# Fitting a nanobody to the surface of a cupin protein

The site considered here, on a cupin domain-containing protein from Enterobacterales, poses a mixed chemical problem. Nonpolar side chains on its strands and loops lie among charged groups and exposed backbone. A binder has to cover the oily patches without taking water away from polar atoms that it cannot pair. Every structure and outcome below is computed, and none comes from a binding measurement.

Target sequence: MIKAFSKEIAKALVDPLVGIGIAELAKGKALNSFGTRIAAGKKVGCHAHFHGEEWYIILAGRGRMYLGDVENQKLVNFRNHNVKQGDIFCIPPGTAHQLQAESQLDLIFLCPNSHLETDRILFPDMC

Starting nanobody (VHH): QVQLVETGGGLVQPGGSLKLSCAASGSISSFLSMGWYRQAPGKQRELVATMGRFYGTASEDSVKGRFTISRDNAKNTVYLQMNSLKPEDTAVYYCNARKLGDSWKEYWGQGTQVTVSS

Predicted structure:
């Protein structure tokens, strides 16, 4: 089934405290895709996955991706990168990540089924 | 059709603690988010704490440090641990869940009363 990002994200519910809308896009057996709109200044909770990769495609806006490697349940090797319209990147297993919107940020992320279930571990905020 | 059932409400003195439970009739790992709202008499229902599959947790400023949301996927249950309770926390507490799909759906429990009074 073909999904239009703009139509699907317009239907998304957004909690005022969170400031993030998420819409289901295409789903497959191995990968699932979700549209996300993050209000300016808001951020996703810091988290990591330990199996599989998570891919991000930035459709509009600007943000910053904070990264840390998980060692012995702690974060090390902190770094961050600007992300903007047109960027694509992959978060490997074992890397905690936290995306912050600087302007309203529209993106698609792709993940395996395991990321939708138990393979999501929370960490303290990096930003 | 998903059913949400809250338990754990009651009468407690100021400074006391309660742990609310919300049992879901289906797997909670499939929900976009689950959370707790409250409604005091004469006021609008307000979000207290939420946990999202993809964005982590968030809570209202007035309860930060006192209330903690958590879940047990095996029991399909979401919890709200409420510590250092104050009279202004008196309200009916509602469990909420949101599920993605062709059209998203929102589910509410029937609510559980929390009364903080000396």
């Amino acid at each position: 089934m073909i999904k239009a990002f703009s139509k699907e994200i317009a239907k998304a519910l957004v909690d005022p405290l969170v400031g993030i809308g998420i819409a289901e896009l295409a789903k497959g057996k191995a990968l699932n895709s979700f549209g996300t709109r993050i209000a300016a200044g808001k951020k996703v909770g810091c988290h990591a996955h330990f199996h599989g990769e998570e891919w991000y495609i930035i459709l509009a806006g600007r943000g910053r991706m904070y990264l840390g490697d998980v060692e012995n349940q702690k974060l090390v090797n902190f770094r961050n990168h600007n992300v903007k319209q047109g960027d694509i990147f992959c978060i490997p297993p074992g890397t905690a990540h936290q995306l912050q919107a600087e302007s309203q940020l529209d993106l698609i992320f792709l993940c395996p089924n395991s990321h939708l279930e138990t393979d999501r571990i929370l960490f303290p905020d990096m930003c | 059709q998903v059913q949400l059932v809250e338990t754990g409400g009651g009468l407690v003195q100021p400074g006391g603690s309660l742990k609310l439970s919300c049992a879901a009739s289906g797997s909670i790992s499939s929900f976009l988010s689950m959370g707790w709202y409250r409604q005091a008499p004469g006021k609008q229902r307000e979000l207290v704490a939420t946990m999202g599959r993809f964005y982590g947790t968030a809570s209202e400023d007035s309860v930060k440090g006192r209330f903690t949301i958590s879940r047990d996927n095996a029991k399909n249950t979401v919890y709200l641990q409420m510590n250092s309770l104050k009279p202004e926390d008196t309200a009916v507490y509602y469990c909420n869940a949101r599920k993605l799909g062709d059209s998203w759906k929102e589910y509410w429990g029937q609510g559980t009363q929390v009364t903080v009074s000396s």

Residues are numbered sequentially along each chain, without an antibody numbering scheme.

In the starting model, the binder's CDR2 loop sets Phe54 against target Ile22, Phe34, Phe109 and Leu116, with its neighbours Arg53 and Tyr55 also in contact. From CDR3, Arg98 and Trp104 meet target Leu13, while Leu100 lies on target Glu24 and Phe34. Each candidate carries mutations in the nanobody and is compared with the template, the best design so far.

## The CDR2 contacts and the base of CDR3

The first candidate combines Y55R and G56L and scores far below the starting template. Binder Tyr55 rests on target Val18 and Ile20 and shares a main-chain hydrogen bond with target Gly45, whereas binder Gly56 has no lasting contact. The mutant cannot be placed reliably. A charge on this nonpolar patch is a plausible cause, but so is the loss of glycine's flexibility.

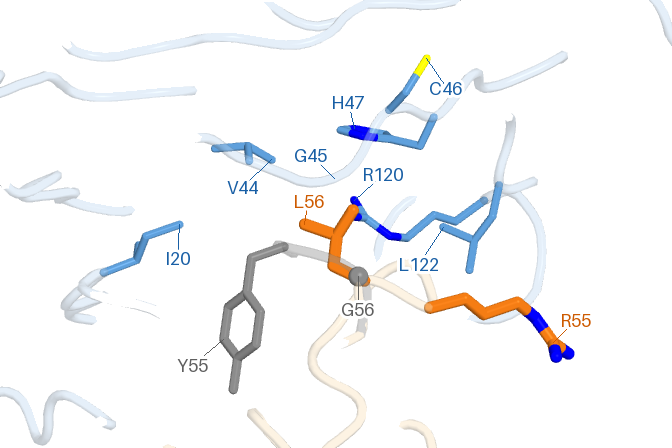
Y55R and G56L, laid onto the template's pose near target Ile20, Val44 and Gly45, with old side chains gray, new ones orange and target residues blue. These views use one predicted model apiece and draw its polar contacts as dashes; only those that persist from model to model count as bonds in the text.

T50K, also in CDR2, is predicted to impair binding. Binder Thr50 only grazes target Asp15 and Val18. Although a lysine might seem a natural partner for the aspartate, the model finds no convincing bound arrangement. There may be too little room for a long, charged side chain.

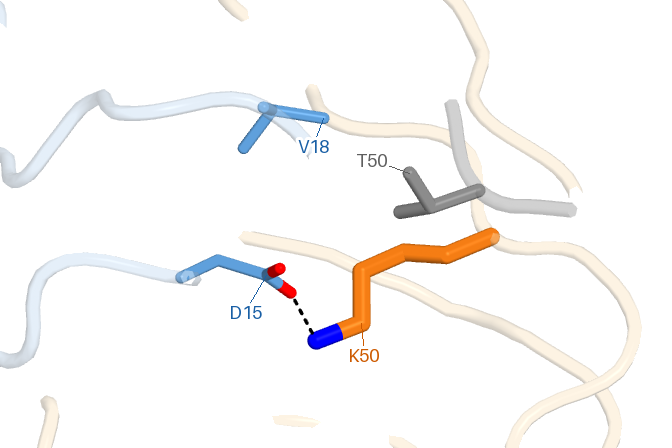
T50K beside target Asp15 and Val18.

With R53G and R98S, the modelled interaction gets much weaker. In the template, Arg53 hydrogen-bonds to the backbone of target Leu116 and, through its own backbone, to target Arg120. Binder Arg98 leans on target Leu13. With both arginines cut back, no dependable complex emerges, and either loss could be responsible.

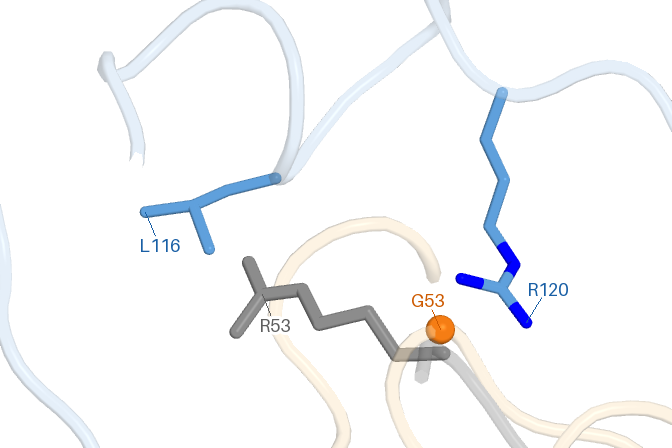
R53G, laid onto the template's pose, with target Leu116 and Arg120.

## CDR3 along the target's Lys11 to Leu13 stretch

W104N is predicted to improve binding, and this candidate becomes the template. Binder Trp104 hydrogen-bonds to the backbone of target Lys11 and lies against target Leu13, while Asn104 merely brushes both. These lighter contacts do not explain the gain, though a smaller side chain may let CDR3 settle more comfortably.

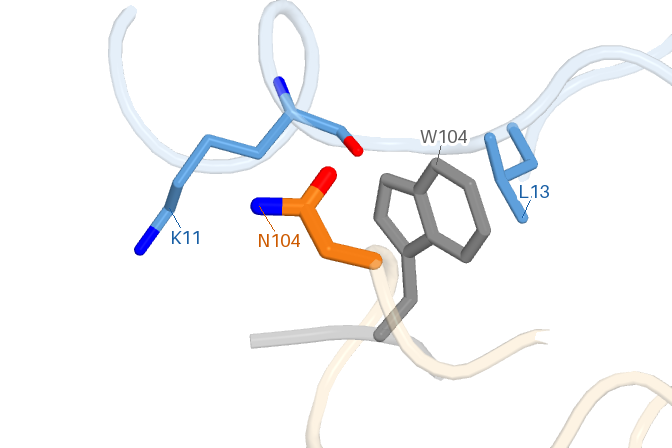
W104N near target Lys11 and Leu13, with the old binder laid onto the new pose.

S103T with N104S scores about level with the template, which is retained. Binder Ser103 contacts target Ala12, and Thr103 contacts target Ala23 instead. Binder Ser104 stays as loosely engaged with target Lys11 and Leu13 as the asparagine. This part of the loop appears to tolerate exchanges among small polar residues.

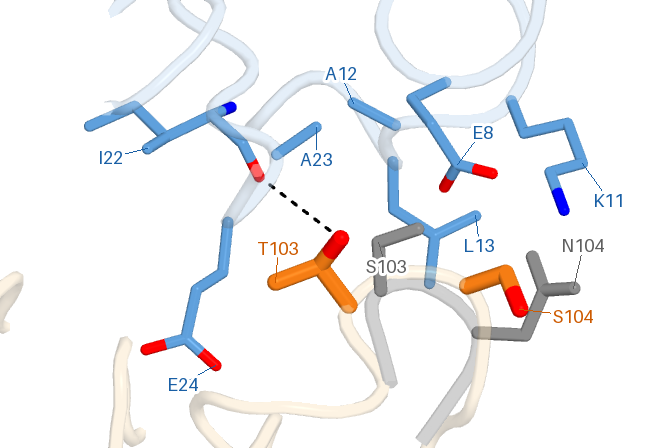
S103T and N104S among target Lys11, Ala12, Leu13 and Ala23.

Pairing S59I in CDR2 with S103D leaves predicted binding essentially unchanged, and neither mutation is adopted. Binder position 59 skims target Leu17 as either serine or isoleucine. Binder Asp103 gives up the contact with target Ala12 and finds no stable replacement. That contact seems to matter little in this template, unless the two mutations offset each other.

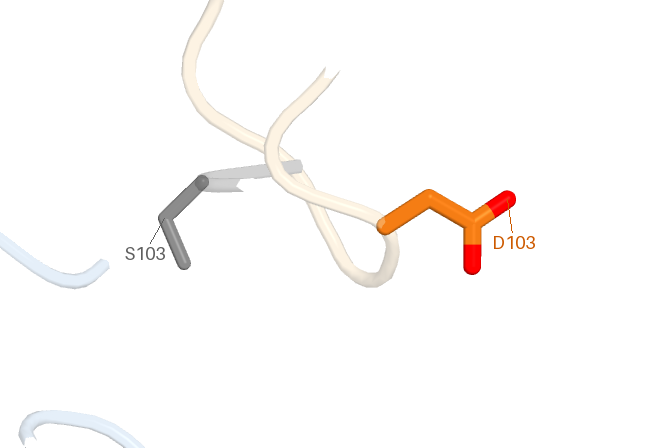
S103D, with the old binder laid onto the new pose and no target residue near enough to draw.

R98W and N104M together are predicted to impair binding severely. In this template, Arg98 lies against target Leu13 and hydrogen-bonds to the backbone of target Val14, with binder Asn104 lightly touching the same stretch. The candidate has no trustworthy placement. A broad, rigid indole may not fit where the flexible arginine does, although the methionine could share the blame.

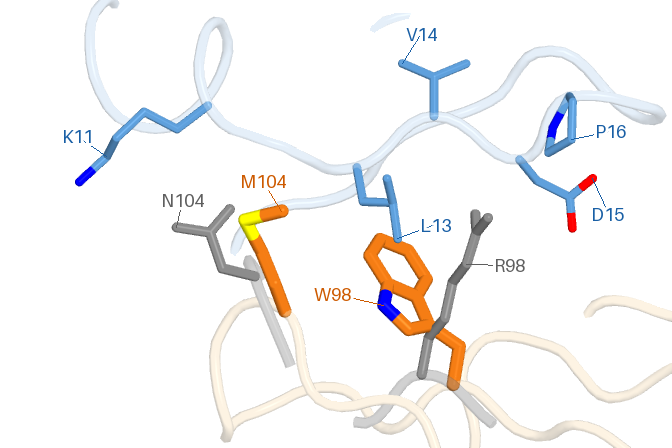
R98W and N104M beside target Lys11, Leu13 and Val14.

## The aromatic pair in CDR2

F54W scores below the template. Binder Phe54 nestles among target Ile22, Phe34, Phe109 and Leu116, and its backbone hydrogen-bonds to target Arg120. Tryptophan keeps that bond and adds packing against Arg120, but loses Phe34. Next door, binder Tyr55 loses target Asp15. The larger ring probably sits differently in the hydrophobic cluster and disturbs its neighbour.

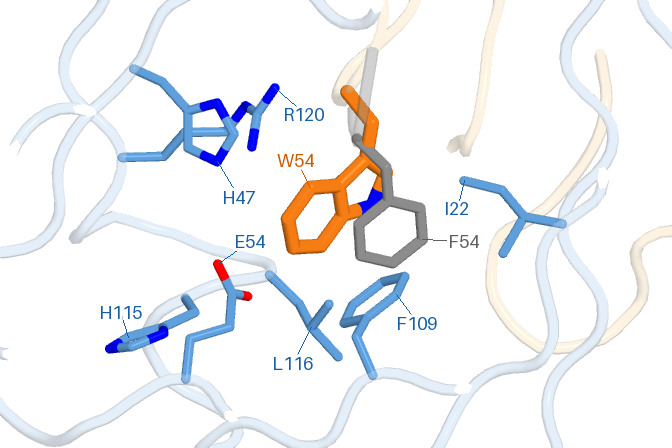
F54W with target Ile22, Phe109, Leu116 and Arg120.

The modelled interaction also gets weaker with Y55M. Binder Tyr55 now spans target Asp15, Val18, Ile20 and Ile22, whereas methionine reaches only Val18 and Ile20. Hydrophobic character alone seems insufficient here: a thin, flexible chain covers less surface than a flat ring and has more freedom to lose on binding.

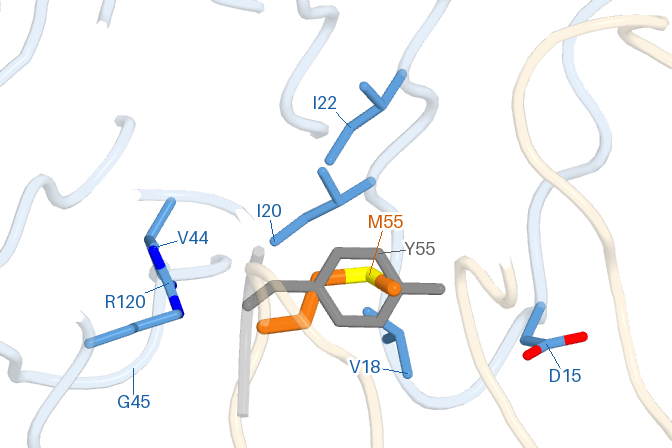
Y55M near target Asp15, Val18, Ile20 and Ile22.

## CDR3 between the target's Leu13 and Glu24

The candidate carrying R98I and N104Q scores above the template and replaces it. Binder Ile98 keeps the contact with target Leu13 but gives up arginine's hydrogen bond to target Val14. Binder Gln104 settles against target Lys11, which asparagine only brushes, and binder Ser103 gains a hydrogen bond to the backbone of target Ile22. Isoleucine is a natural match for leucine, and glutamine adds reach, but their contributions cannot be separated.

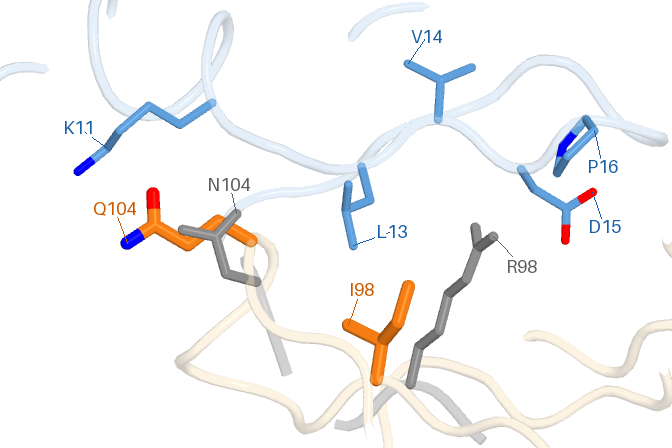
R98I and N104Q with target Lys11, Leu13 and Val14.

L100N is predicted to impair binding. Binder Leu100 by now makes only glancing contact with target Glu24 and Phe34, and asparagine forms a hydrogen bond to Glu24. However, binder Leu32 and Ser103 both lose their contacts with target Ile22, and binder Gln104 shifts from target Lys11 to Ala12 and Leu13. The rearrangement apparently costs more than the new bonds return.

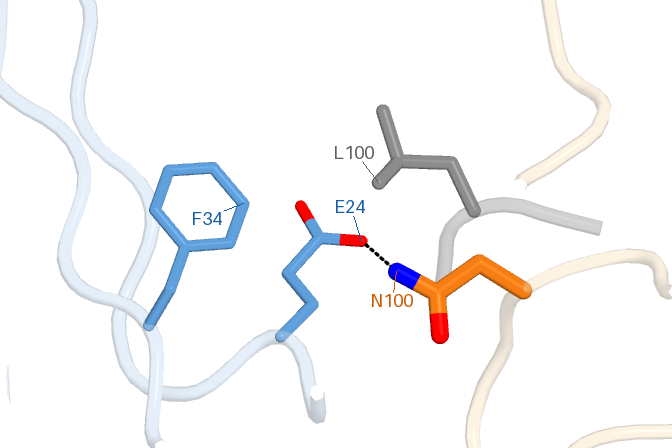
L100N beside target Glu24 and Phe34.

## CDR2 against the target's strands and Leu116

Y55R combined with S59A scores far below the template. The mutations remove the tyrosine ring from target Asp15, Val18, Ile20 and Ile22 and trim a serine that scarcely meets target Leu17. No reliable complex results. Since both candidates containing Arg55 fare this way, arginine is the likelier cause, although it is never tested alone.

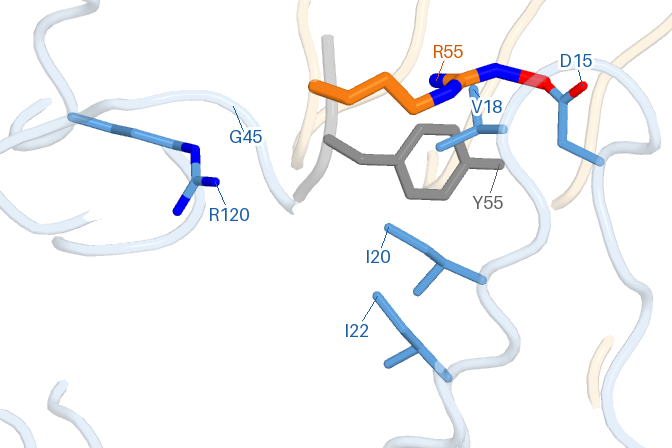
Y55R among target Asp15, Val18, Ile20 and Ile22.

R53S and L100P make the modelled interaction much weaker. Binder Ser53 has a backbone hydrogen bond to target Arg120 but lacks arginine's bond to target Leu116. Binder Pro100 rests on target Glu24, and CDR3 rearranges: Asp102 forms a salt bridge with target Lys3, Gln104 moves from target Lys11 to Leu13, and Ser103 releases target Ile22. Either the missing arginine or proline's constraint on the backbone could outweigh the new contacts.

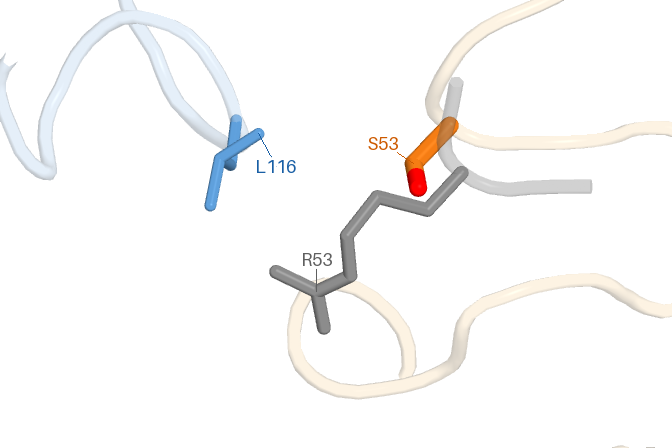
R53S next to target Leu116.

Y55W with S59I is predicted to improve binding, and both mutations enter the template. Binder Trp55 covers target Asp15, Val18 and Ile20, though it lacks tyrosine's contact with Ile22. Binder Ile59, like the serine, is only marginally in touch with target Leu17. The contacts alone do not explain the gain. A broader ring may cover the patch better, and the earlier neutral candidate containing S59I points toward tryptophan, but no candidate isolates it.

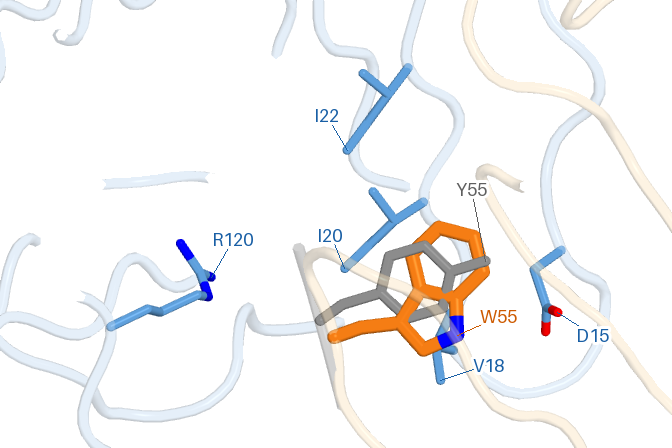
Y55W with target Asp15, Val18, Ile20 and Ile22.

A candidate with F54G and Q104K scores far below this template. Glycine removes the ring that sits among target Ile22, Phe34, Phe109 and Leu116, while lysine brings a positive charge to the position touching target Lys11. The model cannot settle on a bound structure. Both an empty hydrophobic cluster and charge repulsion are plausible reasons.

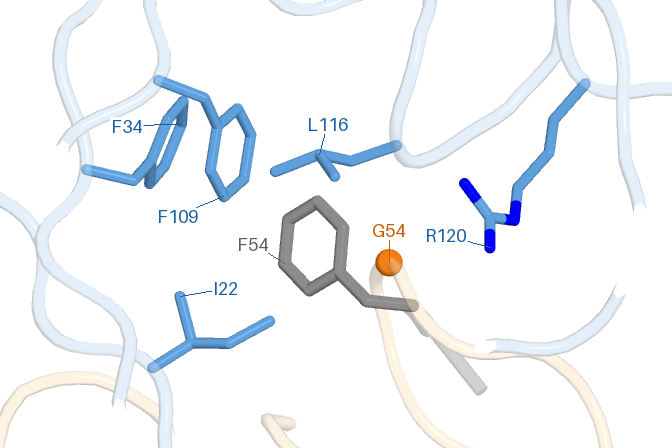
F54G amid target Ile22, Phe34, Phe109 and Leu116.

F54G on its own is also predicted to impair binding greatly. The backbone hydrogen bond to target Arg120 survives, but all the ring's packing disappears, and binder Ser103 loses its hold on target Ala12, Leu13 and Ile22. New contacts, including a salt bridge from binder Arg53 to target Glu117, do not compensate. Removing the phenylalanine is therefore enough for a large loss, even without Q104K.

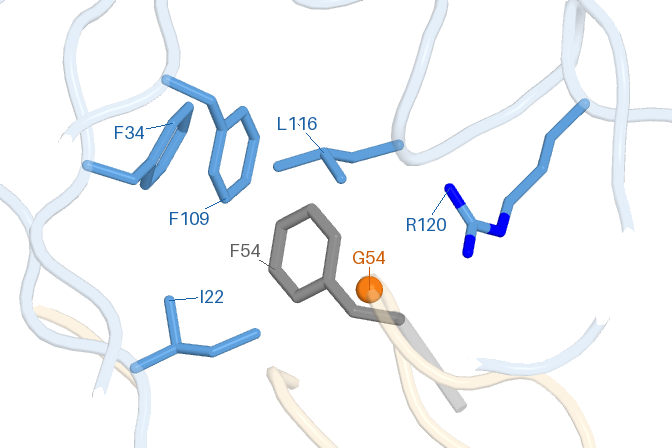
F54G with target Ile22, Phe34, Phe109, Leu116 and Arg120.

## The CDR3 tip between the target's Ala12 and Ile22

With G101D and S103F, the modelled interaction gets weaker. The template's Ser103 touches target Ala12, shares a main-chain hydrogen bond with target Leu13 and bonds to the backbone of target Ile22. Phenylalanine makes no persistent contact, perhaps because it is too large for this niche. Binder Asp101, like the glycine, stays at the edge of target Glu24, where like charges may add a penalty.

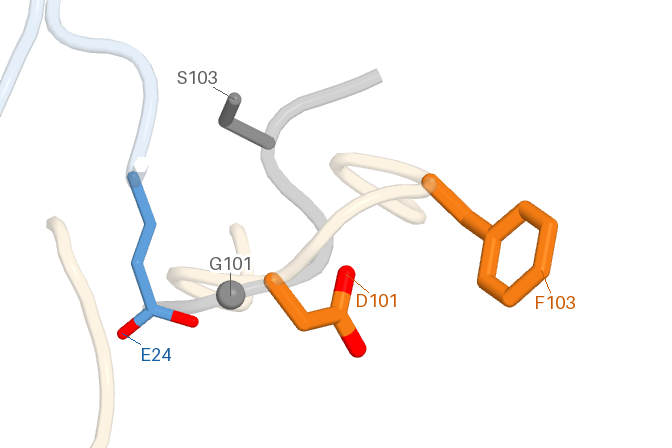
G101D and S103F with target Glu24, the old binder laid onto the new pose.

I59L together with Q104Y scores below the template. Binder position 59 remains on the fringe of target Leu17. Binder Tyr104 leaves target Lys11 to lie against Ala12 and bond to the backbone of Ile22, while binder Ser103 loses these same partners and target Leu13. Binder Leu100 gains packing with target Glu24, and binder Asp102 a salt bridge with target Lys3. The tyrosine seems to displace a well-seated serine, though an effect of I59L cannot be excluded.

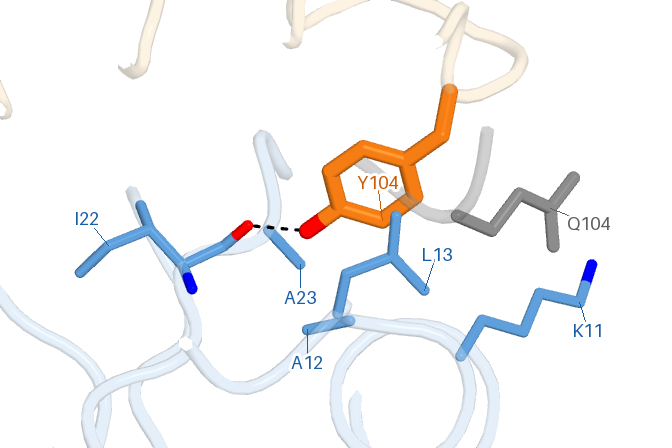
Q104Y near target Lys11, Ala12, Leu13 and Ile22.

## The interface as a whole

The best design overall is the template formed by W104N, then R98I with N104Q, then Y55W with S59I. Its net mutations are Y55W, S59I, R98I and W104Q. It scores far above the starting nanobody, and its interface is modelled with confidence.

Final sequence: QVQLVETGGGLVQPGGSLKLSCAASGSISSFLSMGWYRQAPGKQRELVATMGRFWGTAIEDSVKGRFTISRDNAKNTVYLQMNSLKPEDTAVYYCNAIKLGDSQKEYWGQGTQVTVSS

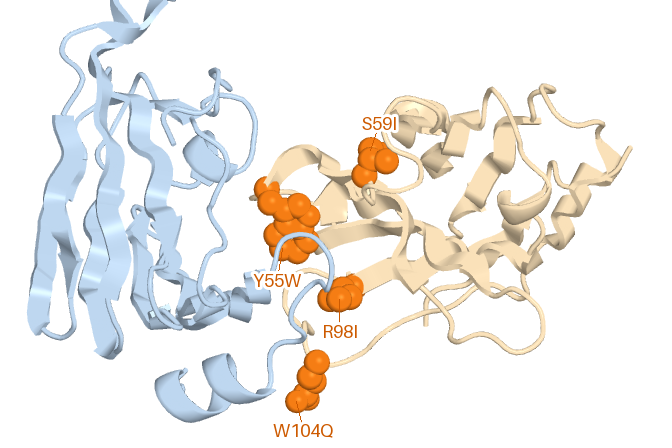
The whole final complex, with the target pale blue, the binder pale orange and side chains that differ from the start as orange spheres.

The predictions favor an aromatic pair in CDR2. Binder position 54 does best with phenylalanine, set among target Ile22, Phe34, Phe109 and Leu116; tryptophan is poorer and glycine much poorer. Position 55 suits a broad ring over target Asp15, Val18 and Ile20, with tryptophan in the best design. Around this pair, binder Thr50 hydrogen-bonds to target Asp15, binder Leu32 meets target Ile22, and framework Leu47 and Glu60 cover target Leu17. Position 59 is peripheral and shows no clear preference.

In CDR3, the predictions favor Ile98 against target Leu13, together with a modestly sized polar residue at 104, such as glutamine beside target Lys11. They also favor a small residue at 103, where serine can link the target's backbone at Leu13 and Ile22.

The models argue against arginine or methionine at binder position 55, lysine at 50 and asparagine at 100. Less certainly, because the evidence comes mostly from paired mutations, they discourage shortening Arg53, placing proline at 100 or putting large aromatic rings at 98, 103 and 104. Overall, they favor keeping the CDR2 rings and the CDR3 backbone contacts seated over gaining a new hydrogen bond or salt bridge at their expense.